# Mutations in a minibinder against UPF0102 protein GM3708_362

The target was UPF0102 protein GM3708_362.

Target sequence: MENIGHLGEKVIAQWLIRKGYDILYFRWRCRWGEIDLIAKDNKSDILIFIEVKTRKIRNWDSDGIFAINDTKQEKLLLTAETFLSENSSFSNLNCRFDIALLNYYKKSSFNQEETTFIINDKNISYQGYQFCIIDYIENAFN

Starting binder sequence: MKLSLEIEETEERIIVTLTDLETGEVERVSVPRTQKGQIRLNVFRLFVSFGANSEQREKHRKQIKRFLKR

A model of the two together, with the target as the first chain:
């Protein structure tokens, strides 16, 4: 059984696929850290690094929601740079780093097939959970 | 290889131009001034694209980080 963060990453991946993105990697890692998703928007030829933050509904206020502190931001950027160095065929693409924000709750009444996504815009049911994409922030690191 | 880095700063944008002084090849990245992560990543990828070695990449990564500090 996968943890909820991993399910959230699959939810965002499926949502991005529906928007026309190719998902290249899940949880790509190097000595500096790990990037939750790496994707490519084939329409605009942009390489996209994505951090996915998945929180139980009503927990967002308890830890400043998306404060990616400077230390974590540096590690994520170092990881992205390492990816580019090791995968130089992507270095001709413009790139950006995005943050996806999800909340979830566990559904009480329905069984779902393990692989089934039920999608209504930003509301996604997957593996017995209801996810909501609260925000998707392009170019998140200032 | 010899690379020339030029950074132009306007009120709205940062424009970075990279030139290979041996071949004359030029690449540019123009991004909003407030998008420091985008500037850093795209300058770094240009050094990779031009074939800079790991020592050159690290040197220029540090240079850009210092430029982006206030």
């Amino acid at each position: 059984m996968e943890n909820i963060g991993h399910l959230g990453e699959k939810v965002i991946a499926q949502w991005l696929i529906r928007k026309g993105y190719d998902i290249l990697y899940f949880r790509w890692r190097c000595r500096w850290g790990e990037i939750d998703l790496i994707a490519k928007d084939n329409k605009s030829d942009i390489l996209i690094f994505i951090e996915v933050k998945t929180r139980k509904i009503r927990n967002w206020d308890s830890d400043g929601i998306f404060a990616i502190n400077d230390t974590k931001q540096e590690k994520l950027l170092l990881t992205a740079e390492t990816f580019l160095s090791e995968n130089s065929s992507f270095s001709n693409l413009n790139c950006r780093f995005d943050i996806a924000l999800l909340n979830y709750y566990k559904k009480s009444s329905f069984n779902q097939e393990e692989t089934t996504f039920i999608i209504n815009d930003k509301n996604i049911s997957y593996q017995g959970y209801q996810f909501c994409i609260i925000d998707y922030i392009e170019n998140a690191f200032n | 290889m010899k690379l020339s880095l030029e950074i132009e700063e306007t009120e709205e944008r940062i424009i970075v131009t990279l030139t290979d002084l041996e071949t004359g090849e030029v690449e540019r990245v123009s991004v909003p001034r407030t998008q420091k992560g985008q500037i850093r990543l795209n300058v770094f990828r240009l050094f990779v694209s031009f074939g800079a070695n790991s020592e050159q990449r690290e040197k220029h990564r540090k240079q850009i980080k210092r430029f982006l500090k206030r």

All structures and binding effects described here were computed, and none was measured.

## S49I and R57F

Binder Ser49, in the first helix, hydrogen-bonded to target Ser91 and Asn92, while Arg57, in the second, grazed target Ser85. With S49I and R57F, the candidate was a better predicted binder and became the running best.

Ile49 lay against target Ser91 without either hydrogen bond, Phe57 found no lasting partner, and binder Lys65 lost its salt bridge to target Glu74. These contacts did not explain the gain.

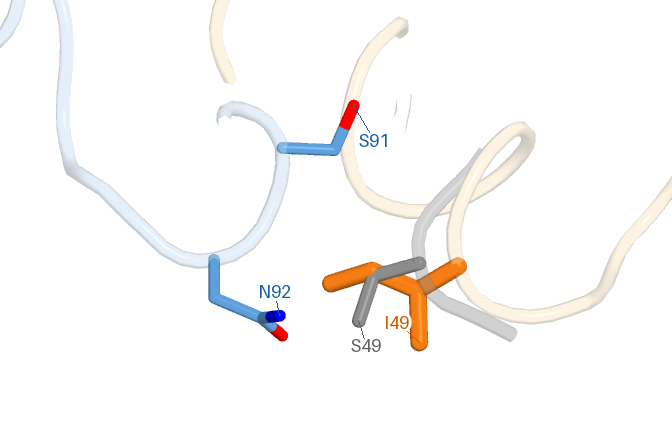
S49I beside target Ser91 and Asn92, with the old side chain gray, the new one orange and target residues blue. These views use one predicted model apiece and draw its polar contacts as dashes; the text follows the consensus of the predictions, so the two can differ.

## R45L and V48Y

R45L removed an arginine that hydrogen-bonded to target Asn94 and the backbone of Ser91 and Leu93. V48Y enlarged a valine resting on target Ser88 and Ser91. Predicted affinity fell sharply.

No reliable bound structure emerged. Leucine's side chain cannot form hydrogen bonds, and tyrosine may have been too bulky, but the two effects could not be separated.

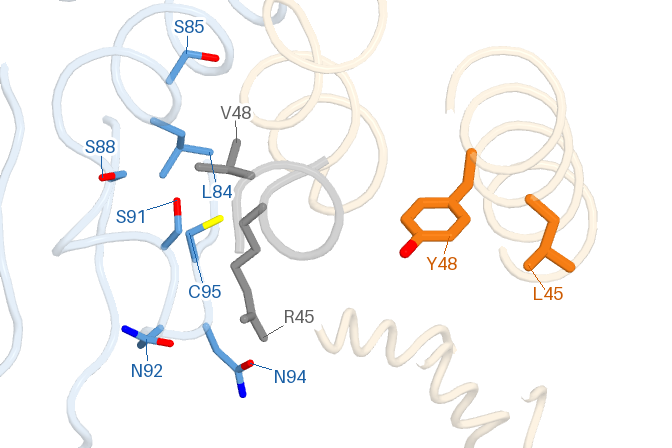
R45L and V48Y overlaid on the earlier pose, near target Ser88, Ser91 and Asn94.

## Q35F and V48L

This candidate combined Q35F, at a loop residue that only brushed target Asn139, with V48L, next to target Ser88 and Ser91. Computed binding went down.

Phe35 reached target Ile46, Cys95, Arg96 and Asn139, and Leu48 shifted to target Leu84 and Ser85. Meanwhile, binder Gln38 lost its hydrogen bond to Asn139, and binder Arg61 its salt bridge to target Glu81. The added packing perhaps failed to repay those polar losses.

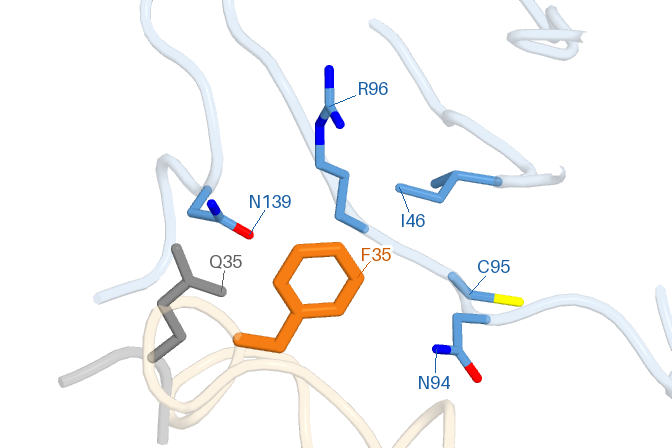
Q35F among target Ile46, Cys95, Arg96 and Asn139.

## Q38L and N42D

Q38L and N42D replaced two amides: binder Gln38 hydrogen-bonded to target Asn139, and binder Asn42 to the backbone of target Cys95. The candidate was predicted to bind far more weakly.

Its placement was uncertain. Neither leucine nor charged aspartate has a side-chain hydrogen-bond donor, a plausible reason for the loss.

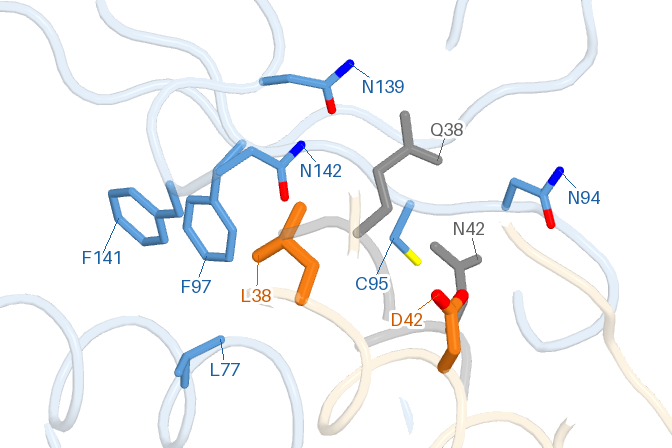
Q38L and N42D near target Cys95, Phe97 and Asn139.

## N42Y and R45N

N42Y put a ring where asparagine had bonded to the backbone of target Cys95, and R45N shortened the side chain reaching target Ser91, Leu93 and Asn94. The result was a much poorer predicted binder.

The complex could not be modelled with confidence. Tyrosine may have crowded the target backbone, while asparagine probably lacked arginine's reach.

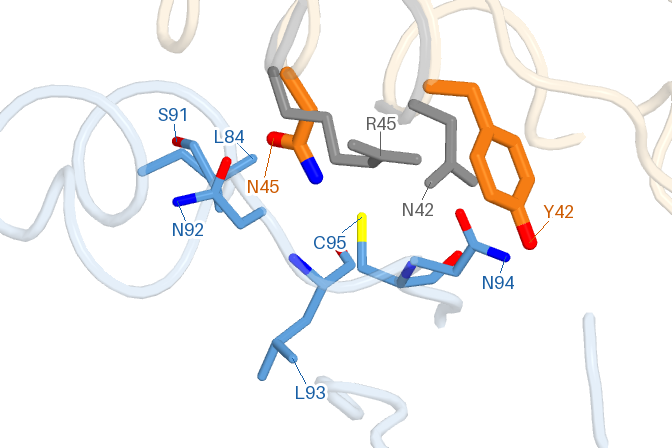
N42Y and R45N superimposed on the earlier pose, beside target Ser91, Leu93, Asn94 and Cys95.

## I49R and S54R

Binder Ile49 touched target Ser91, and binder Ser54 had no regular partner. When I49R and S54R made both arginines, predicted affinity rose, and the candidate became the running best.

Arg49 kept the Ser91 contact and hydrogen-bonded to target Asn92, while Arg54 formed a salt bridge with target Glu81, which binder Arg61 released. Binder Gln38 also gained a bond to the backbone of target Phe97. Either arginine could have helped by reaching a polar partner.

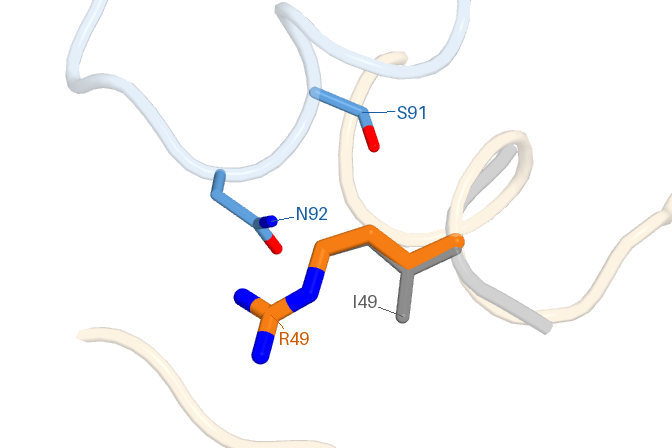
I49R beside target Ser91 and Asn92.

## R45Y and R49P

R45Y replaced the arginine bonded to the backbone of target Ser91 and Leu93, and R49P the one bonded to target Asn92. Computed binding went down steeply.

No dependable pose was found. Tyrosine cannot reproduce arginine's several hydrogen-bond donors, and proline may have distorted the binder's first helix.

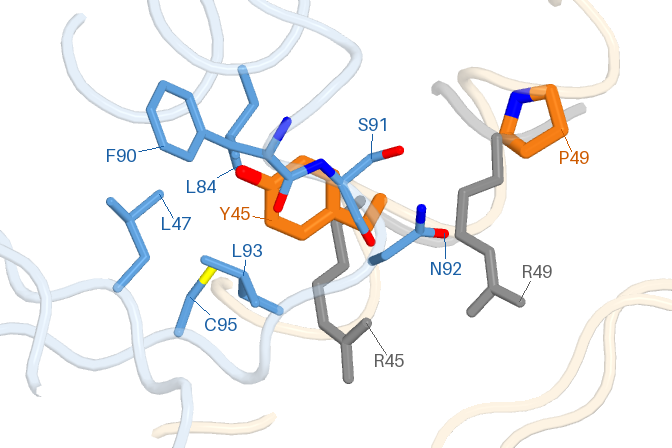
R45Y and R49P laid onto the earlier pose, near target Ser91, Asn92 and Leu93.

## R54Y and R61Y

From the binder's second helix, Arg54 and Arg61 formed salt bridges with target Glu81 and Glu74, respectively. The candidate carrying R54Y and R61Y was a far poorer predicted binder.

Its position on the target was unresolved. Losing two positive charges opposite an acidic helix was a likely cause.

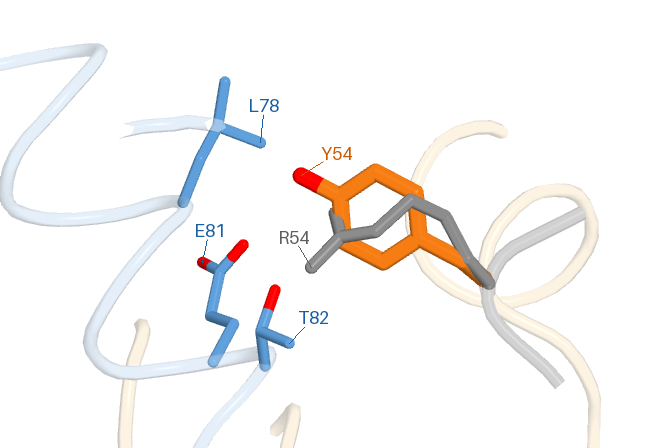
R54Y overlaid on the earlier pose, near target Leu78, Glu81 and Thr82.

## Q35H and F44D

Q35H altered a loop contact with target Asn139, while F44D removed a ring lying against target Glu81 and Leu84. Predicted affinity fell a long way.

There was no trustworthy structure to inspect. Aspartate would give up nonpolar packing and bring a negative charge near Glu81, although a cost from histidine could not be excluded.

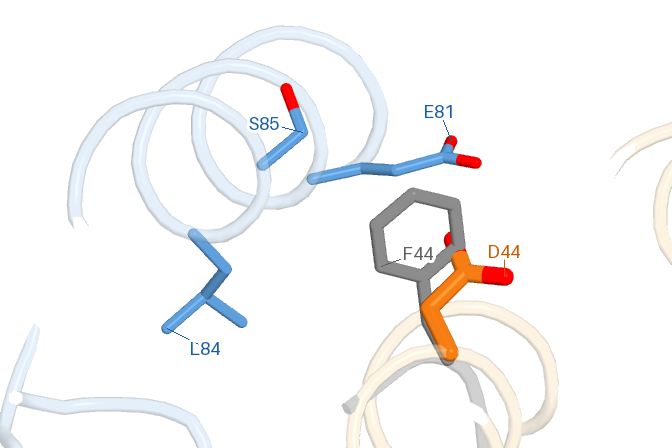
F44D opposite target Glu81, Leu84 and Ser85.

## V48K and R61M

Binder Val48 sat against target Leu84, Ser88 and Ser91, and binder Arg61 paired with target Glu74. After V48K and R61M, the design was predicted to bind much more weakly.

Lys48 touched only target Ser85, and Met61 made no persistent contact. The loss probably reflected the vacated valine site, the missing salt bridge, or both.

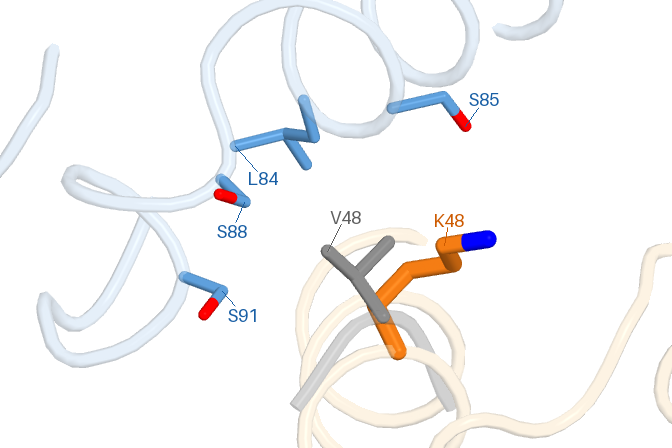
V48K near target Leu84, Ser85, Ser88 and Ser91.

## Q38L and N42Q

Q38L removed an amide from a residue that now hydrogen-bonded to the target backbone at Phe97, Asn139 and Ala140. N42Q lengthened the side chain bonded to target Cys95. Computed binding dropped sharply.

Gln42 preserved its bond, whereas Leu38 rested on target Arg96 and Phe97 without any. This suggested a need for hydrogen bonding at position 38, though the longer Gln42 might also have disturbed packing, which shifted at binder Leu41 and Phe44.

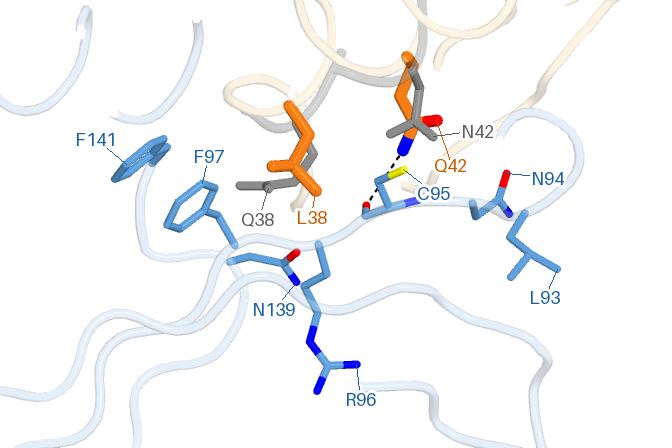
Q38L and N42Q beside target Cys95, Arg96, Phe97 and Asn139.

## Q38D and L41K

Q38D placed an acid at the same backbone-binding position, and L41K replaced a leucine nestled against target Phe49, Leu77, Arg96 and Phe97. Together they gave a much poorer predicted binder.

No convincing complex formed in the prediction. Burying lysine's charge among mostly hydrophobic residues was probably costly, and aspartate would be a poor partner for backbone carbonyls.

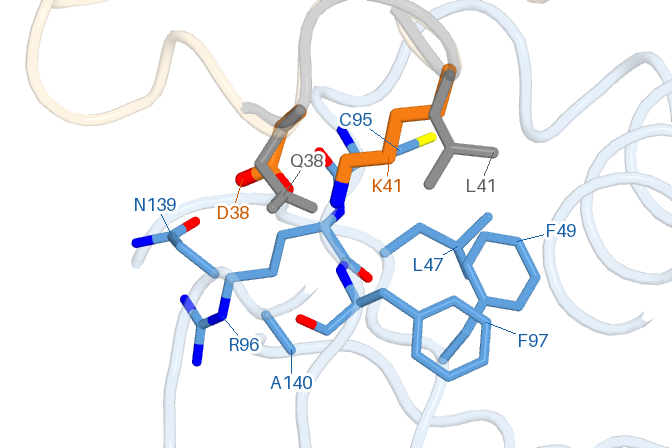
L41K and Q38D placed on the earlier pose, near target Phe49, Phe97 and Asn139.

## R40I

Binder Arg40 formed salt bridges with target Glu74 and Glu81 and leaned on Leu77. With R40I alone, predicted affinity fell steeply.

Ile40 retained the Leu77 contact but neither bridge, and binder Arg61 also lost its pairing with Glu74. Nonpolar contact apparently could not substitute for charge here.

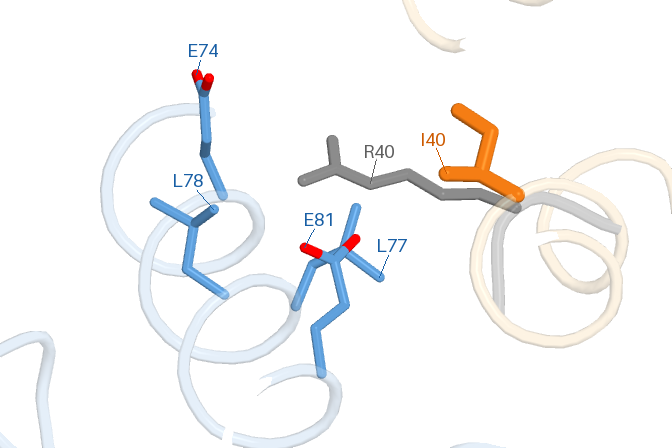
R40I facing target Glu74, Leu77 and Glu81.

## G37V

G37V added a branched side chain to a loop glycine that only skimmed target Phe141 and Asn142. The candidate was predicted to bind more weakly.

Val37 met target Leu77 and Phe141 and made a backbone hydrogen bond to Asn142. However, neighbouring Gln38 lost its packing against target Arg96 and Asn139 and its bond to Phe97, suggesting that valine displaced a more useful residue.

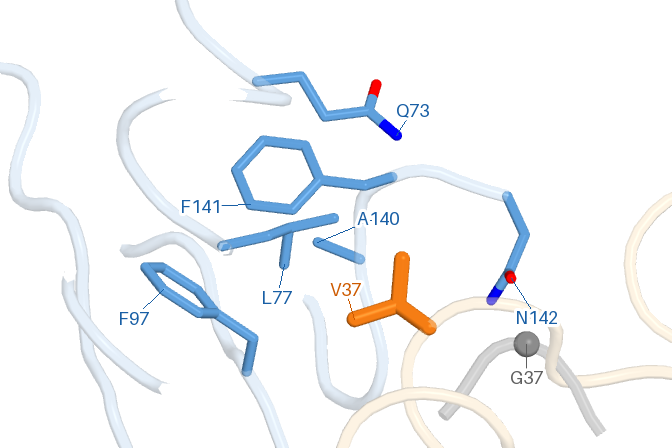
G37V near target Leu77, Phe141 and Asn142.

## R49I and R54E

R49I restored isoleucine where arginine contacted target Ser91 and Asn92, and R54E reversed the charge facing target Glu81. Computed binding went down.

Ile49 kept only the Ser91 contact, and Glu54 had no stable partner, possibly because Glu81 repelled it. Binder Arg61 switched from target Glu74 to Glu81, which may have cushioned the loss.

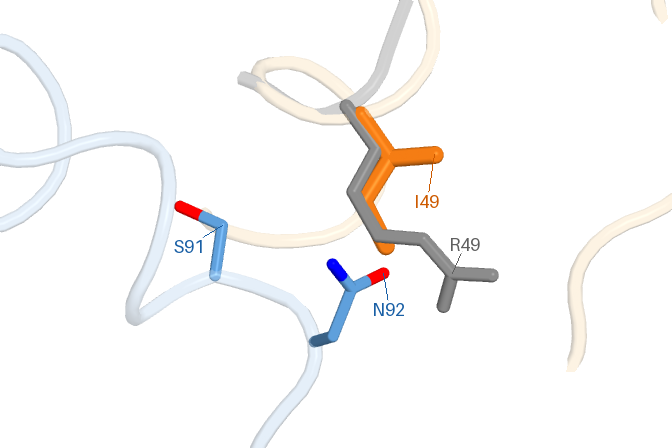
R49I beside target Ser91 and Asn92.

## R49N and R54K

R49N shortened the partner of target Ser91 and Asn92, while R54K kept a positive charge opposite target Glu81. This candidate was a far poorer predicted binder.

Asn49 hydrogen-bonded to Ser91 instead of Asn92, Lys54 did not hold the salt bridge, and binder Arg61 let go of target Glu74. Charge alone seemed insufficient at position 54, although the contacts did not fully explain the size of the drop.

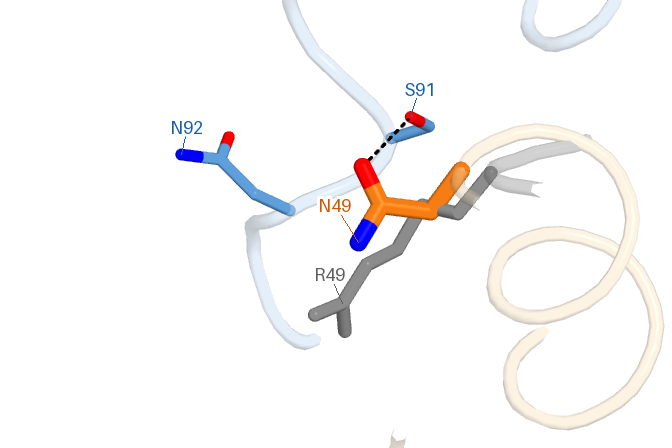
R49N beside target Ser91 and Asn92.

## G37N

G37N introduced a small amide at the glycine lying loosely against target Phe141 and Asn142. The candidate was predicted to bind more tightly and became the running best.

Asn37 hydrogen-bonded to the backbone of target Asn139 and settled against Asn142, with a bond between their backbones. Binder Gln35 gained a hydrogen bond to Asn139. Unlike valine, asparagine added contacts while leaving binder Gln38 bonded to target Phe97, which probably accounted for the difference.

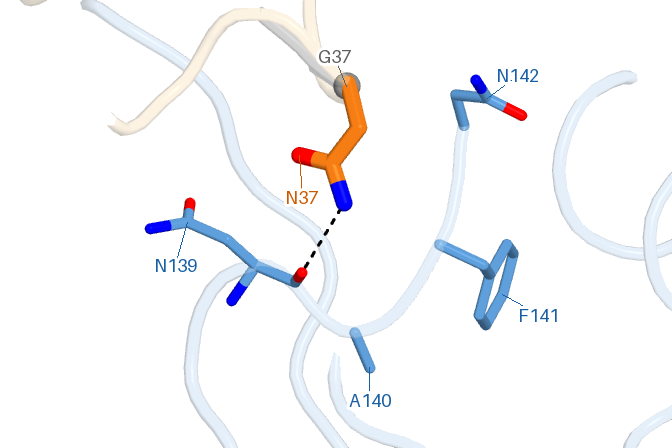
G37N alongside target Asn139, Ala140, Phe141 and Asn142.

## Q38M and R54K

Binder Gln38 now bonded to the backbone of target Phe97 and Phe141, and binder Arg54 still paired with target Glu81. With Q38M and R54K, predicted affinity fell greatly.

Met38 lay against target Arg96 and Phe97 without hydrogen bonds, and Lys54 merely brushed target Trp32. Both mutations removed polar interactions, and either could have driven the decline.

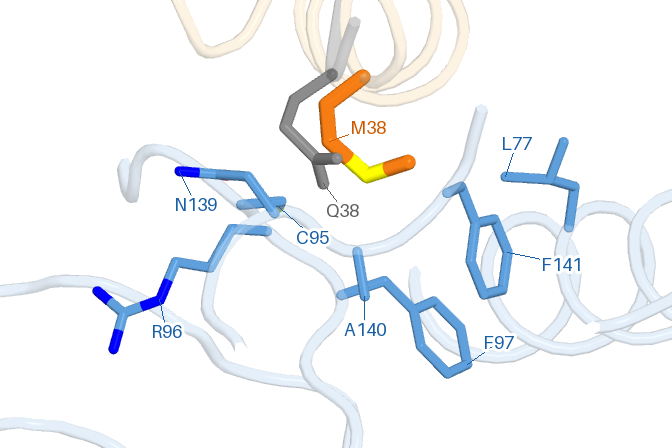
Q38M near target Arg96, Phe97 and Phe141.

## R40P

R40P replaced the arginine spanning target Glu74, Leu77 and Glu81. Computed binding went far down.

The candidate could not be placed reliably. As with isoleucine, loss of the salt bridges was the likely cause, perhaps compounded by proline's constraint on the backbone.

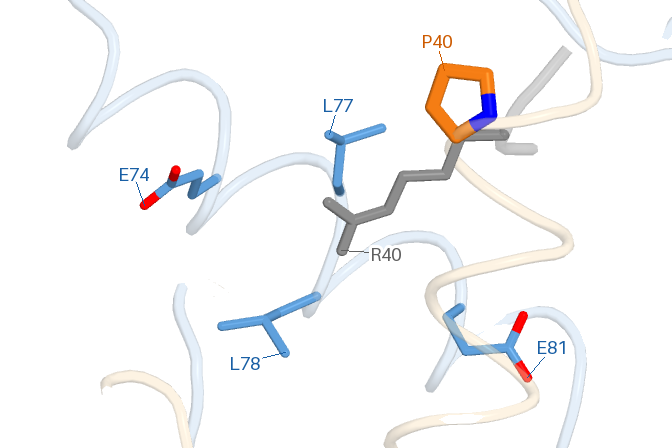
R40P opposite target Glu74, Leu77 and Glu81.

## The final design and what the predictions favored

The best design overall carried G37N, S49R, S54R and R57F. It was a far better predicted binder than the start, with a confidently modelled interface.

Final sequence: MKLSLEIEETEERIIVTLTDLETGEVERVSVPRTQKNQIRLNVFRLFVRFGANREQFEKHRKQIKRFLKR

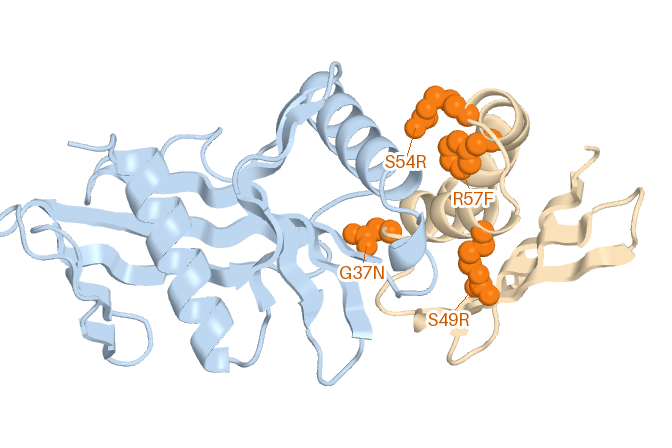
The whole final complex, with the target pale blue, the binder pale orange and side chains that differ from the start as orange spheres.

The predictions favored arginines at binder positions 40, 54 and 61, facing target Glu74 and Glu81. The evidence was clearest for Arg40, which was mutated alone. Beside these charges, they favored hydrophobic side chains: binder Leu41 against target Phe49, Leu77 and Phe97, and binder Phe44 and the compact Val48 against target Leu84.

Along the target's exposed backbone, the preference was for hydrogen-bond donors, supplied by binder Asn37, Gln38, Asn42 and Arg45. Binder Arg49 and Phe57 were carried forward, but their individual value remained unknown.

Since most mutations came in pairs, the warnings were tentative. The predictions argued against charges at the hydrophobic positions, proline in the first helix, lysine in place of binder Arg54, and extra nonpolar packing bought at the expense of hydrogen bonds to the target backbone.